A minibinder against a lipase domain-containing protein from Obtectomera

The surface that this binder covers, on a lipase domain-containing protein from Obtectomera, consists of largely hydrophobic strands, the helices that flank them and a rim of more polar loops. The binder is a 92-residue minibinder that meets it with strands and helices of its own. Every complex described here is a computed model, and every outcome is a prediction drawn from such models rather than a measurement.

Target sequence: MKYILTYLGRSDCNVIVLDWRRLAISDYATAVRGVPAVGRGLGQFINFLIQTSGANINNFHLVGFSLGAHLVGNAGRELQGRAARVTGLDPAGPLWNYNSNRLRPSDGVYVEAIHTDGGMTGLGIGSAVADADFFPNGGNSQPGCLTSLCDHNRAWELFAATVTRNHLVGNLCNNNLQITLNNCRGSQLHMGNDDLRKFGSGMYRLNTARRYPF

Starting binder sequence: MRVKERSLYDPATGIRITVYLSPRAADDFAARWVFLAYVGDDAGREVADAVLRELYGDDAEIRGPATVVWEPGESPDAVYRRFYAALLSDDD

Backbone model:
Amino acid sequence: MKYILTYLGRSDCNVIVLDWRRLAISDYATAVRGVPAVGRGLGQFINFLIQTSGANINNFHLVGFSLGAHLVGNAGRELQGRAARVTGLDPAGPLWNYNSNRLRPSDGVYVEAIHTDGGMTGLGIGSAVADADFFPNGGNSQPGCLTSLCDHNRAWELFAATVTRNHLVGNLCNNNLQITLNNCRGSQLHMGNDDLRKFGSGMYRLNTARRYPF
Amino acid sequence: MRVKERSLYDPATGIRITVYLSPRAADDFAARWVFLAYVGDDAGREVADAVLRELYGDDAEIRGPATVVWEPGESPDAVYRRFYAALLSDDD
Repeated sequence: MKYILTYLGRSDCNVIVLDWRRLAISDYATAVRGVPAVGRGLGQFINFLIQTSGANINNFHLVGFSLGAHLVGNAGRELQGRAARVTGLDPAGPLWNYNSNRLRPSDGVYVEAIHTDGGMTGLGIGSAVADADFFPNGGNSQPGCLTSLCDHNRAWELFAATVTRNHLVGNLCNNNLQITLNNCRGSQLHMGNDDLRKFGSGMYRLNTARRYPF
Repeated sequence: MRVKERSLYDPATGIRITVYLSPRAADDFAARWVFLAYVGDDAGREVADAVLRELYGDDAEIRGPATVVWEPGESPDAVYRRFYAALLSDDD
């Protein structure tokens, strides 16, 4: 009954997980300085995999959370911006606003960011950095969160919930004021999901529930 | 579903790359690839676990793990070749 529907939700894909904890748990400024080199190393491994296995760069989706968003951006530029999709989940803010190594649209064929903790005291960058930038609930605070850390973590919780559901849809915004006032009325774009051939540009706002699957 | 897990660990940097190979995709490396970069703490592990759960389901059986350890002075090309051999291995 539900068992069959659960299996139909599974994707036919391989997963690579990067654990960079030694550098990542250093003081923040040290971690920031290390991101470009770790990202390039990842890109070099992906290049090796493509050359050796016949893996197709057009089938790669790079996903990074916080500092990891900028890390996968650097991996993407090592891949000459040819990865099919790059997703930044609440890209880290402090020390990144004027950093030339931050996530940017040229890091992949389609680059997107999900902003969840972008307020003045937030951990996220808060401003558009990608081809498509999503601002769920306005991008600063999240329903059901009482702390900045909860707001920050919601980015990957939202992404994970969309991977097979594809249920969260944003409306294109004309400017930041529409994001703040919750009156974005433009064309629609799904946030997250597992679609390798997704495309779109601009800033999008959507509203979510406070509990999984949001 | 039976998912193969293989890791590459570099003691000099503390970096670990873990590959999960789906049985639906394992014989075709040209299939879809999802890369997850995260902080290697309990919170970062939760991110990776949440995405793996969405992709593979709660009842997936993880085969492995097997770890290739980067040797002192070993070139990236040399260790990546050893790691690739481990990715192809059916030993569990």

In the starting model, the binder's third strand lies between the target strands carrying Ile16 and Val63 and hydrogen bonds to both backbones. Its second strand pairs with the other edge of the target's Ile16 strand. Its first helix rests against target Trp156, and its second against target Phe45 and Phe48. Each design is made from, and compared with, the best one so far, called the reference. Mutations carry forward only when a design becomes the reference.

The first design changes isoleucine 17 to leucine and tyrosine 56 to arginine, and predicted binding is about the same. In the binder's second strand, Leu17 keeps the contact with target Phe45 and adds Ile16 and Leu18. In a binder loop, Arg56 gives up the tyrosine's hydrogen bonds to the backbone of target Cys13 and Val15. The gain and loss may cancel, or both may be small.

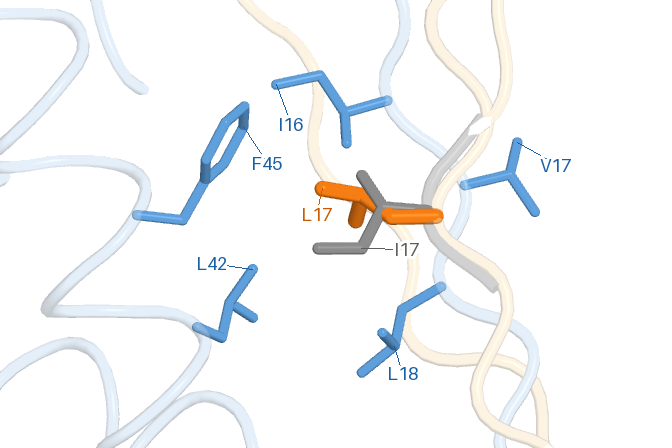
Isoleucine 17 to leucine near target Ile16, Leu18 and Phe45, with the old side chain gray, the new one orange and target residues blue. In every panel, a dashed line is a polar contact in that particular model; some don't hold up in repeat predictions, and the text doesn't count them.

Mutating valine 34 to leucine and tyrosine 80 to leucine leaves predicted affinity essentially unchanged. Binder residue 34, in the third strand, retains its backbone pairing while its side chain trades target Cys13 for Tyr7. On the second helix, Leu80 meets target Phe45 and Phe48 as the tyrosine does, suggesting that an aliphatic group can serve there.

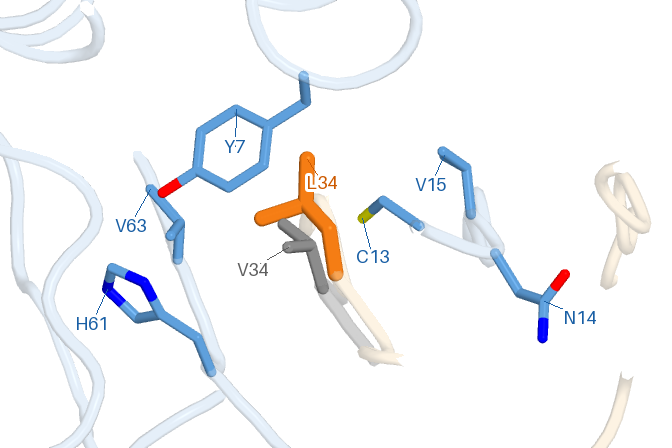
Valine 34 to leucine, with target Tyr7, Cys13 and His61.

Tryptophan 33 to phenylalanine, in the third strand, is computed to be neutral. The tryptophan lies against target Asn14, Ile16, Leu49 and Phe60, and its backbone pairs with Asn59 and His61, whereas the phenylalanine only grazes Asn14 and Asn59. The contacts do not explain why so much can be lost at no evident cost.

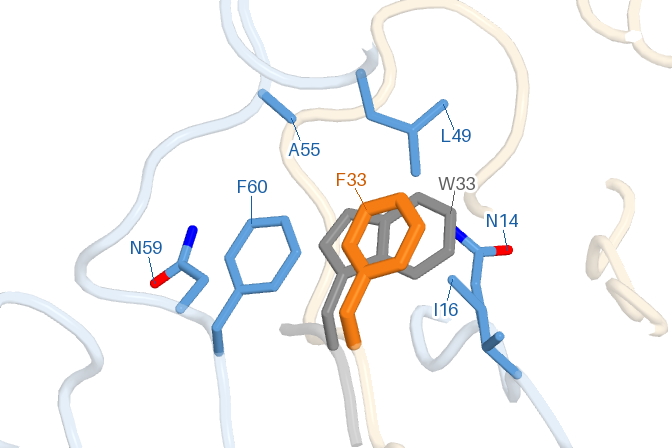
Tryptophan 33 to phenylalanine among target Ile16, Leu49 and Phe60.

Aspartate 58 to leucine, combined with phenylalanine 83 to lysine, is predicted to weaken binding greatly. In the reference, Phe83 on the second helix touches target Phe45, while the loop residue Asp58 has no lasting partner. The mutant cannot be placed reliably on the target, so its contacts are unknown. A charge facing an aromatic patch is a plausible cause, but the loop mutation may share the blame.

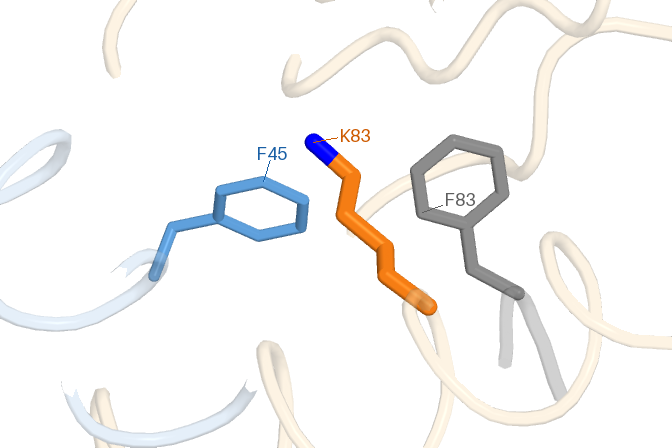
Phenylalanine 83 to lysine beside target Phe45.

Phenylalanine 35 to valine, combined with glycine 57 to aspartate, is predicted to strengthen binding. In the third strand, Val35 preserves the backbone pairing and the contacts with target Ile16, Leu42 and Leu62, and exchanges Leu18 for Ile46 and Phe60. Binder Thr13 and Tyr38 gain backbone hydrogen bonds to target Trp20, while those from Pro11 and Ala12 to target Arg22 disappear. A compact, strand-favoring valine may seat the sheet better. Loop residue 57 has no stable contact before or after, but its effect cannot be separated. This design becomes the reference, with both mutations.

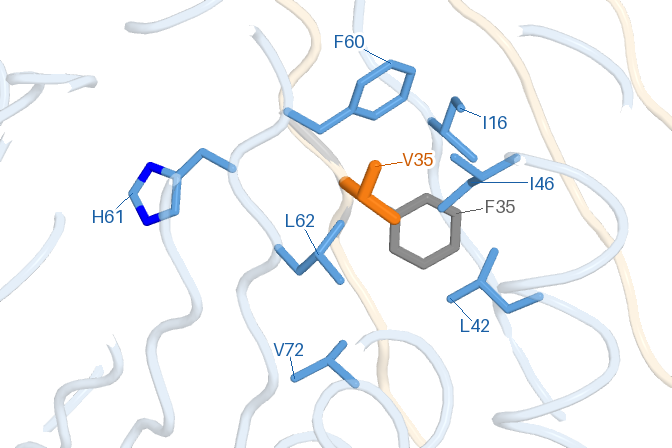
Phenylalanine 35 to valine among target Ile16, Leu42, Ile46, Phe60 and Leu62.

Valine 47 to phenylalanine, on the first helix, is predicted to improve binding. In the current reference the valine touches target Ile4, whereas the phenylalanine reaches a cluster formed by target Val63, Phe65, Leu89 and Trp156. Binder Glu46 and Ala50 also settle against that tryptophan, and Arg32 gains a salt bridge to target Asp194. The larger ring probably fills a hydrophobic recess and anchors the helix. Phe47 joins the reference.

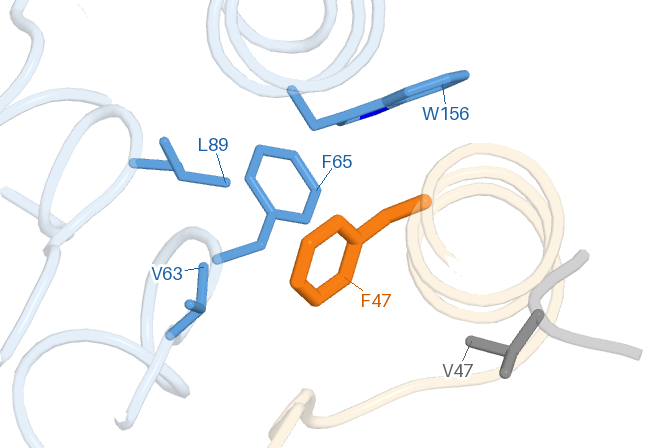
Valine 47 to phenylalanine near target Val63, Phe65, Leu89 and Trp156, with the old binder laid onto the new pose.

With glutamate 54 to tryptophan, farther along the same helix, predicted binding is weaker. The glutamate forms a salt bridge with target Arg165 and hydrogen bonds with Thr164 and Tyr212. The tryptophan loses these and lies against target Leu8, Phe159 and Val163. Its nonpolar bulk apparently does not repay the loss of a well-matched carboxylate.

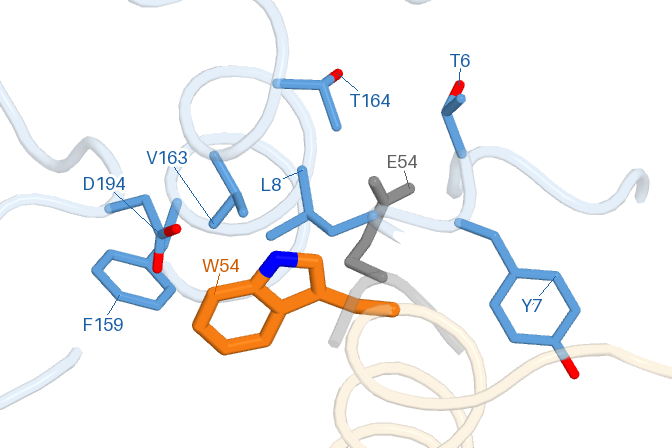
Glutamate 54 to tryptophan, with target Leu8, Phe159, Val163 and Thr164.

Isoleucine 15 to glutamate and phenylalanine 83 to alanine are together computed to be strongly unfavorable. Ile15, in the second strand, nestles among target Leu18, Trp20 and Val38, but the glutamate instead forms a salt bridge with Arg22. Ala83 no longer reaches target Phe45, and neighboring binder Tyr84 loses target Phe48. Each mutation removes hydrophobic packing, so either or both could be responsible.

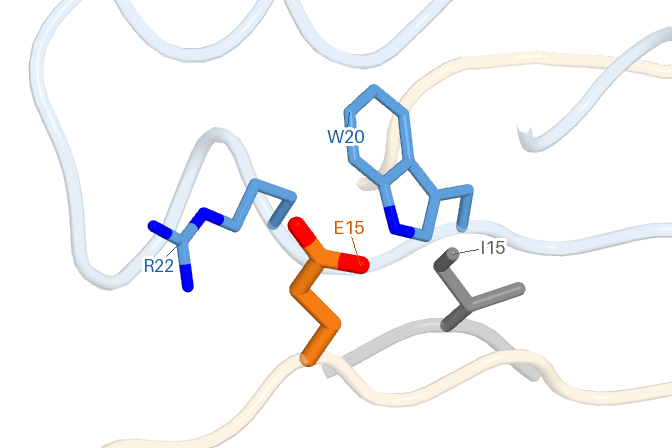
Isoleucine 15 to glutamate near target Trp20 and Arg22, with the old binder laid onto the new pose.

Phenylalanine 29 to lysine makes little difference to predicted binding. This loop residue exchanges contacts with target Ser53 and Ala55 for a backbone hydrogen bond to Asn59. The ring seems to contribute little against those small side chains.

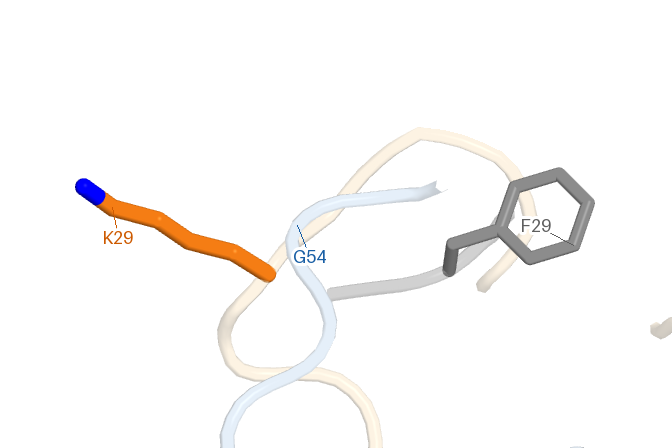
Phenylalanine 29 to lysine near target Gly54, with the old binder laid onto the new pose.

For valine 34 to lysine, predicted affinity stays level with the reference. The lysine keeps the strand pairing and the contact with target Cys13, and adds a hydrogen bond to His61 and a salt bridge to Asp194. The cost of stripping water from the charged group may offset these additions.

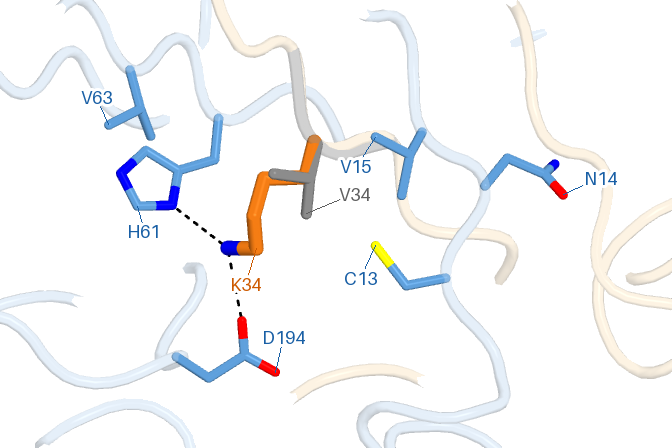
Valine 34 to lysine, with target Cys13, His61 and Asp194.

A design carrying valine 19 to glycine and alanine 43 to arginine has lower predicted affinity. The glycine removes a second-strand contact with target Phe45, and nearby binder Ile17 and Tyr20 lose target Leu18 and Val17, respectively. On the first helix, Arg43 merely brushes target Asn153 and Trp156, much as the alanine does. A strand loosened by glycine is the likelier explanation, though neither mutation is tested alone.

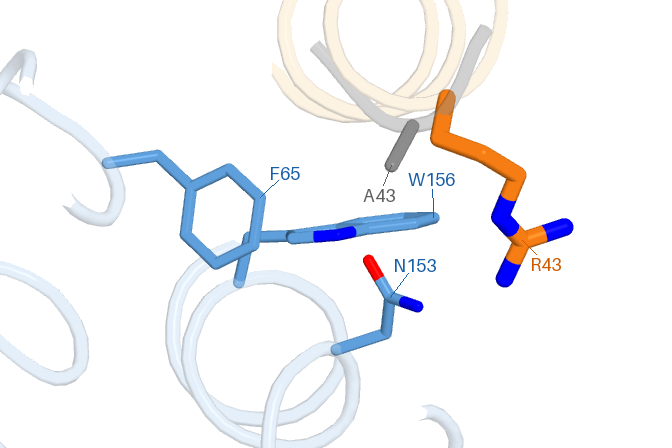
Alanine 43 to arginine near target Phe65, Asn153 and Trp156.

Tyrosine 80 to threonine has no appreciable effect on predicted binding. The shorter side chain lets go of target Phe45 but still meets Phe48. Together with the earlier leucine, this suggests that binder position 80 does not need a ring.

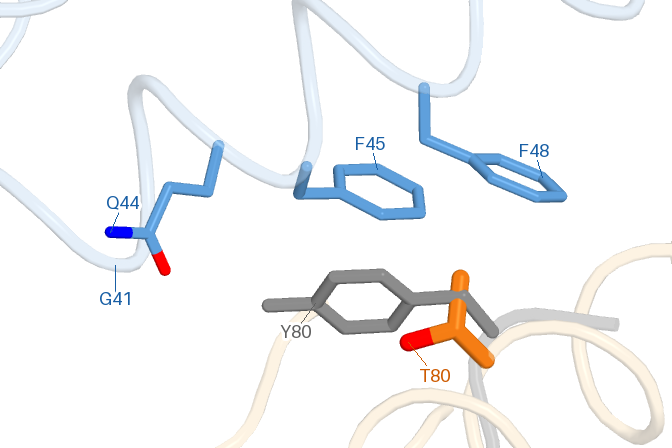
Tyrosine 80 to threonine beside target Phe45 and Phe48.

Changing alanine 43 to phenylalanine and phenylalanine 47 to leucine is predicted to impair binding. Neither new side chain holds a consistent contact, so position 47 no longer engages the cluster around target Phe65 and Trp156. This fits the proposed anchoring role of Phe47, although the added bulk at position 43 could also displace the helix.

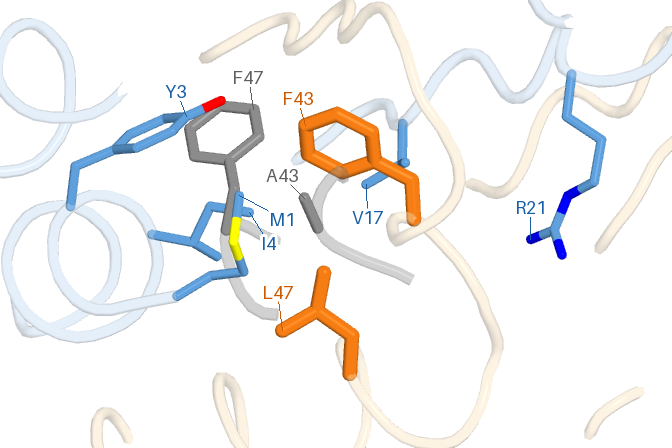
Phenylalanine 47 to leucine and alanine 43 to phenylalanine near target Tyr3, Ile4 and Val17, with the old binder laid onto the new pose.

Valine 34 to phenylalanine with alanine 37 to leucine is computed to be unfavorable. In the reference, these third-strand residues pair with the target backbone, Val34 at Asn14 and Ile16, and Ala37 at Val63 and Phe65. Both pairings vanish, leaving Phe34 with only glancing contacts and Leu37 against target Val17. The larger side chains appear to push the strand out of place, though their separate effects are unknown.

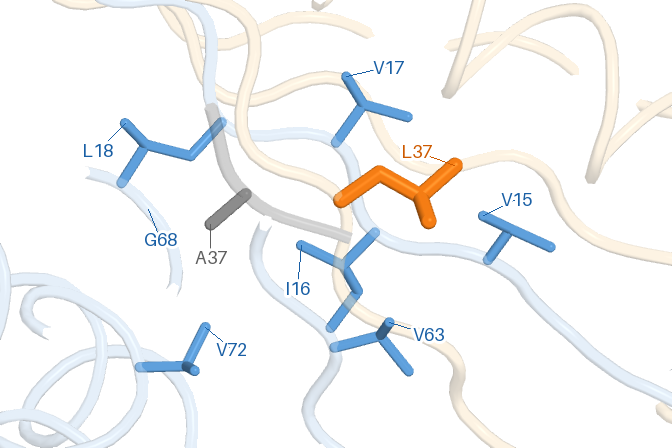
Alanine 37 to leucine, with target Val17, Leu18 and Val63.

Predicted binding is weaker after mutation of alanine 12 to aspartate and valine 35 to tyrosine. The loop residue Asp12 turns a faint contact with target Arg22 into a backbone hydrogen bond. Tyr35 keeps its strand pairing but exchanges target Phe60 for Val72. A large ring with a polar hydroxyl may suit this hydrophobic site poorly, in keeping with the earlier replacement of phenylalanine, although Asp12 may also contribute.

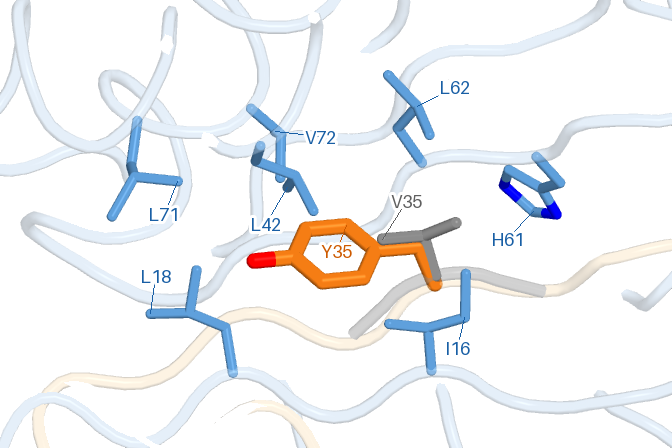
Valine 35 to tyrosine among target Ile16, Leu42, Leu62 and Val72.

With glycine 14 to glutamate and aspartate 58 to tryptophan, predicted affinity is far lower. Glu14, in the second strand, retains the backbone bond to target Arg21 and adds packing against Arg21, Arg22 and Leu23, while residue 58 remains without a firm partner. Binder Glu54 loses a backbone bond to target Arg10, but the contacts hardly explain so large a change. Glycine may permit a needed backbone shape, or Asp58 may support its own loop, since both designs that make it hydrophobic fare very poorly.

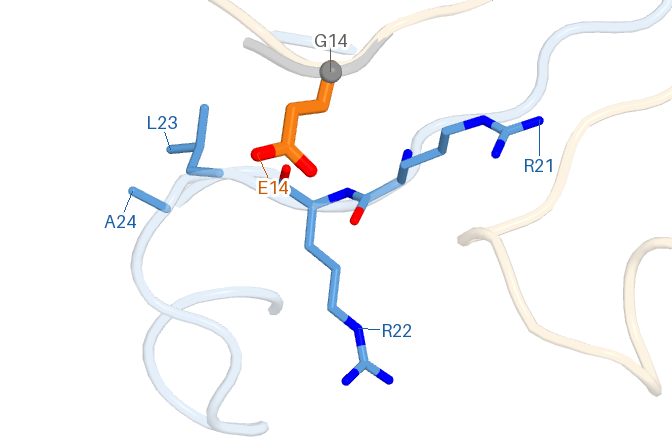
Glycine 14 to glutamate beside target Arg21, Arg22 and Leu23.

With aspartate 28 to leucine and phenylalanine 29 to alanine, predicted affinity is higher. In this binder loop, Asp28 only skims target Asn14, whereas Leu28 takes over the contact with Ser53 from Phe29, and Ala29 sits lightly on the surface. Binder Arg32 gains a salt bridge to target Asp12, Trp33 reaches target Ala55, and Tyr56 reaches target Ser11. Removing a charge and relocating the hydrophobic group may together let the loop settle more closely. Both mutations enter the reference.

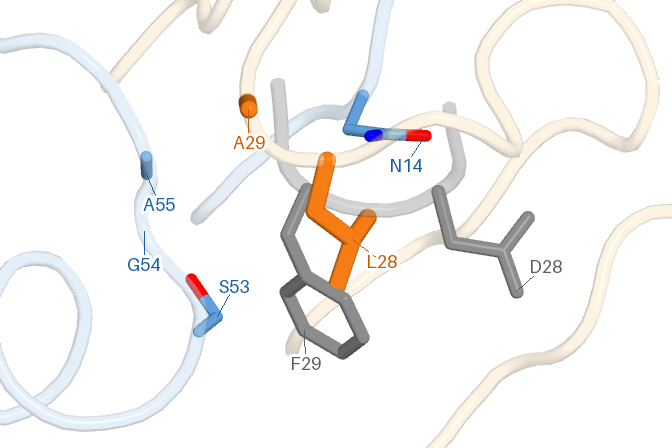
Aspartate 28 to leucine and phenylalanine 29 to alanine near target Asn14, Ser53 and Ala55, with the old binder laid onto the new pose.

This reference is the best design of the series. It differs from the start by Leu28, Ala29, Val35, Phe47 and Asp57, and its predicted binding is far stronger, with a confidently modeled interface.

Final binder sequence: MRVKERSLYDPATGIRITVYLSPRAADLAAARWVVLAYVGDDAGREFADAVLRELYDDDAEIRGPATVVWEPGESPDAVYRRFYAALLSDDD

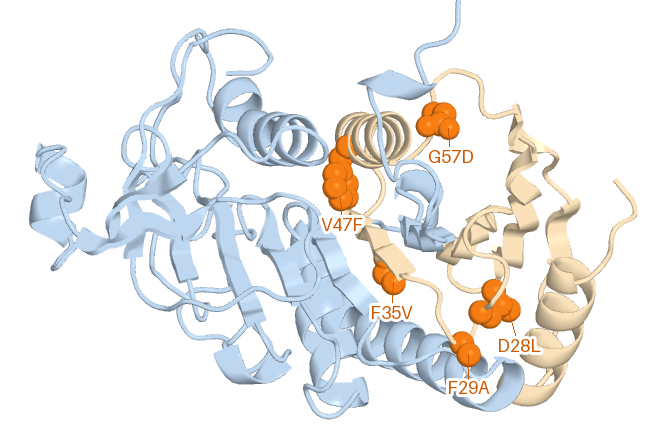
The whole final complex, with the target pale blue, the binder pale orange and the side chains that differ from the start as orange spheres.

Against this target, the predictions favor a binder whose second and third strands pair with the target's backbone and carry side chains that fit without crowding. That means valine rather than an aromatic ring at binder position 35, alanine at 37, and hydrophobic residues at 15 and 19, all inferred from paired mutations. The clearest evidence concerns the first helix, where position 47 favors phenylalanine against target Phe65 and Trp156, and position 54 favors glutamate beside target Thr164, Arg165 and Tyr212. Paired mutations also support phenylalanine at 83, facing target Phe45, and leucine with alanine at 28 and 29.

Binder position 80 tolerates smaller side chains, 33 accepts phenylalanine, and 34 accepts leucine or lysine, all without predicted gain. The predictions disfavor charges at the hydrophobic positions 15 and 83, glycine at 19, and added bulk at 34 and 37 together, and they counsel caution in replacing Gly14 or Asp58.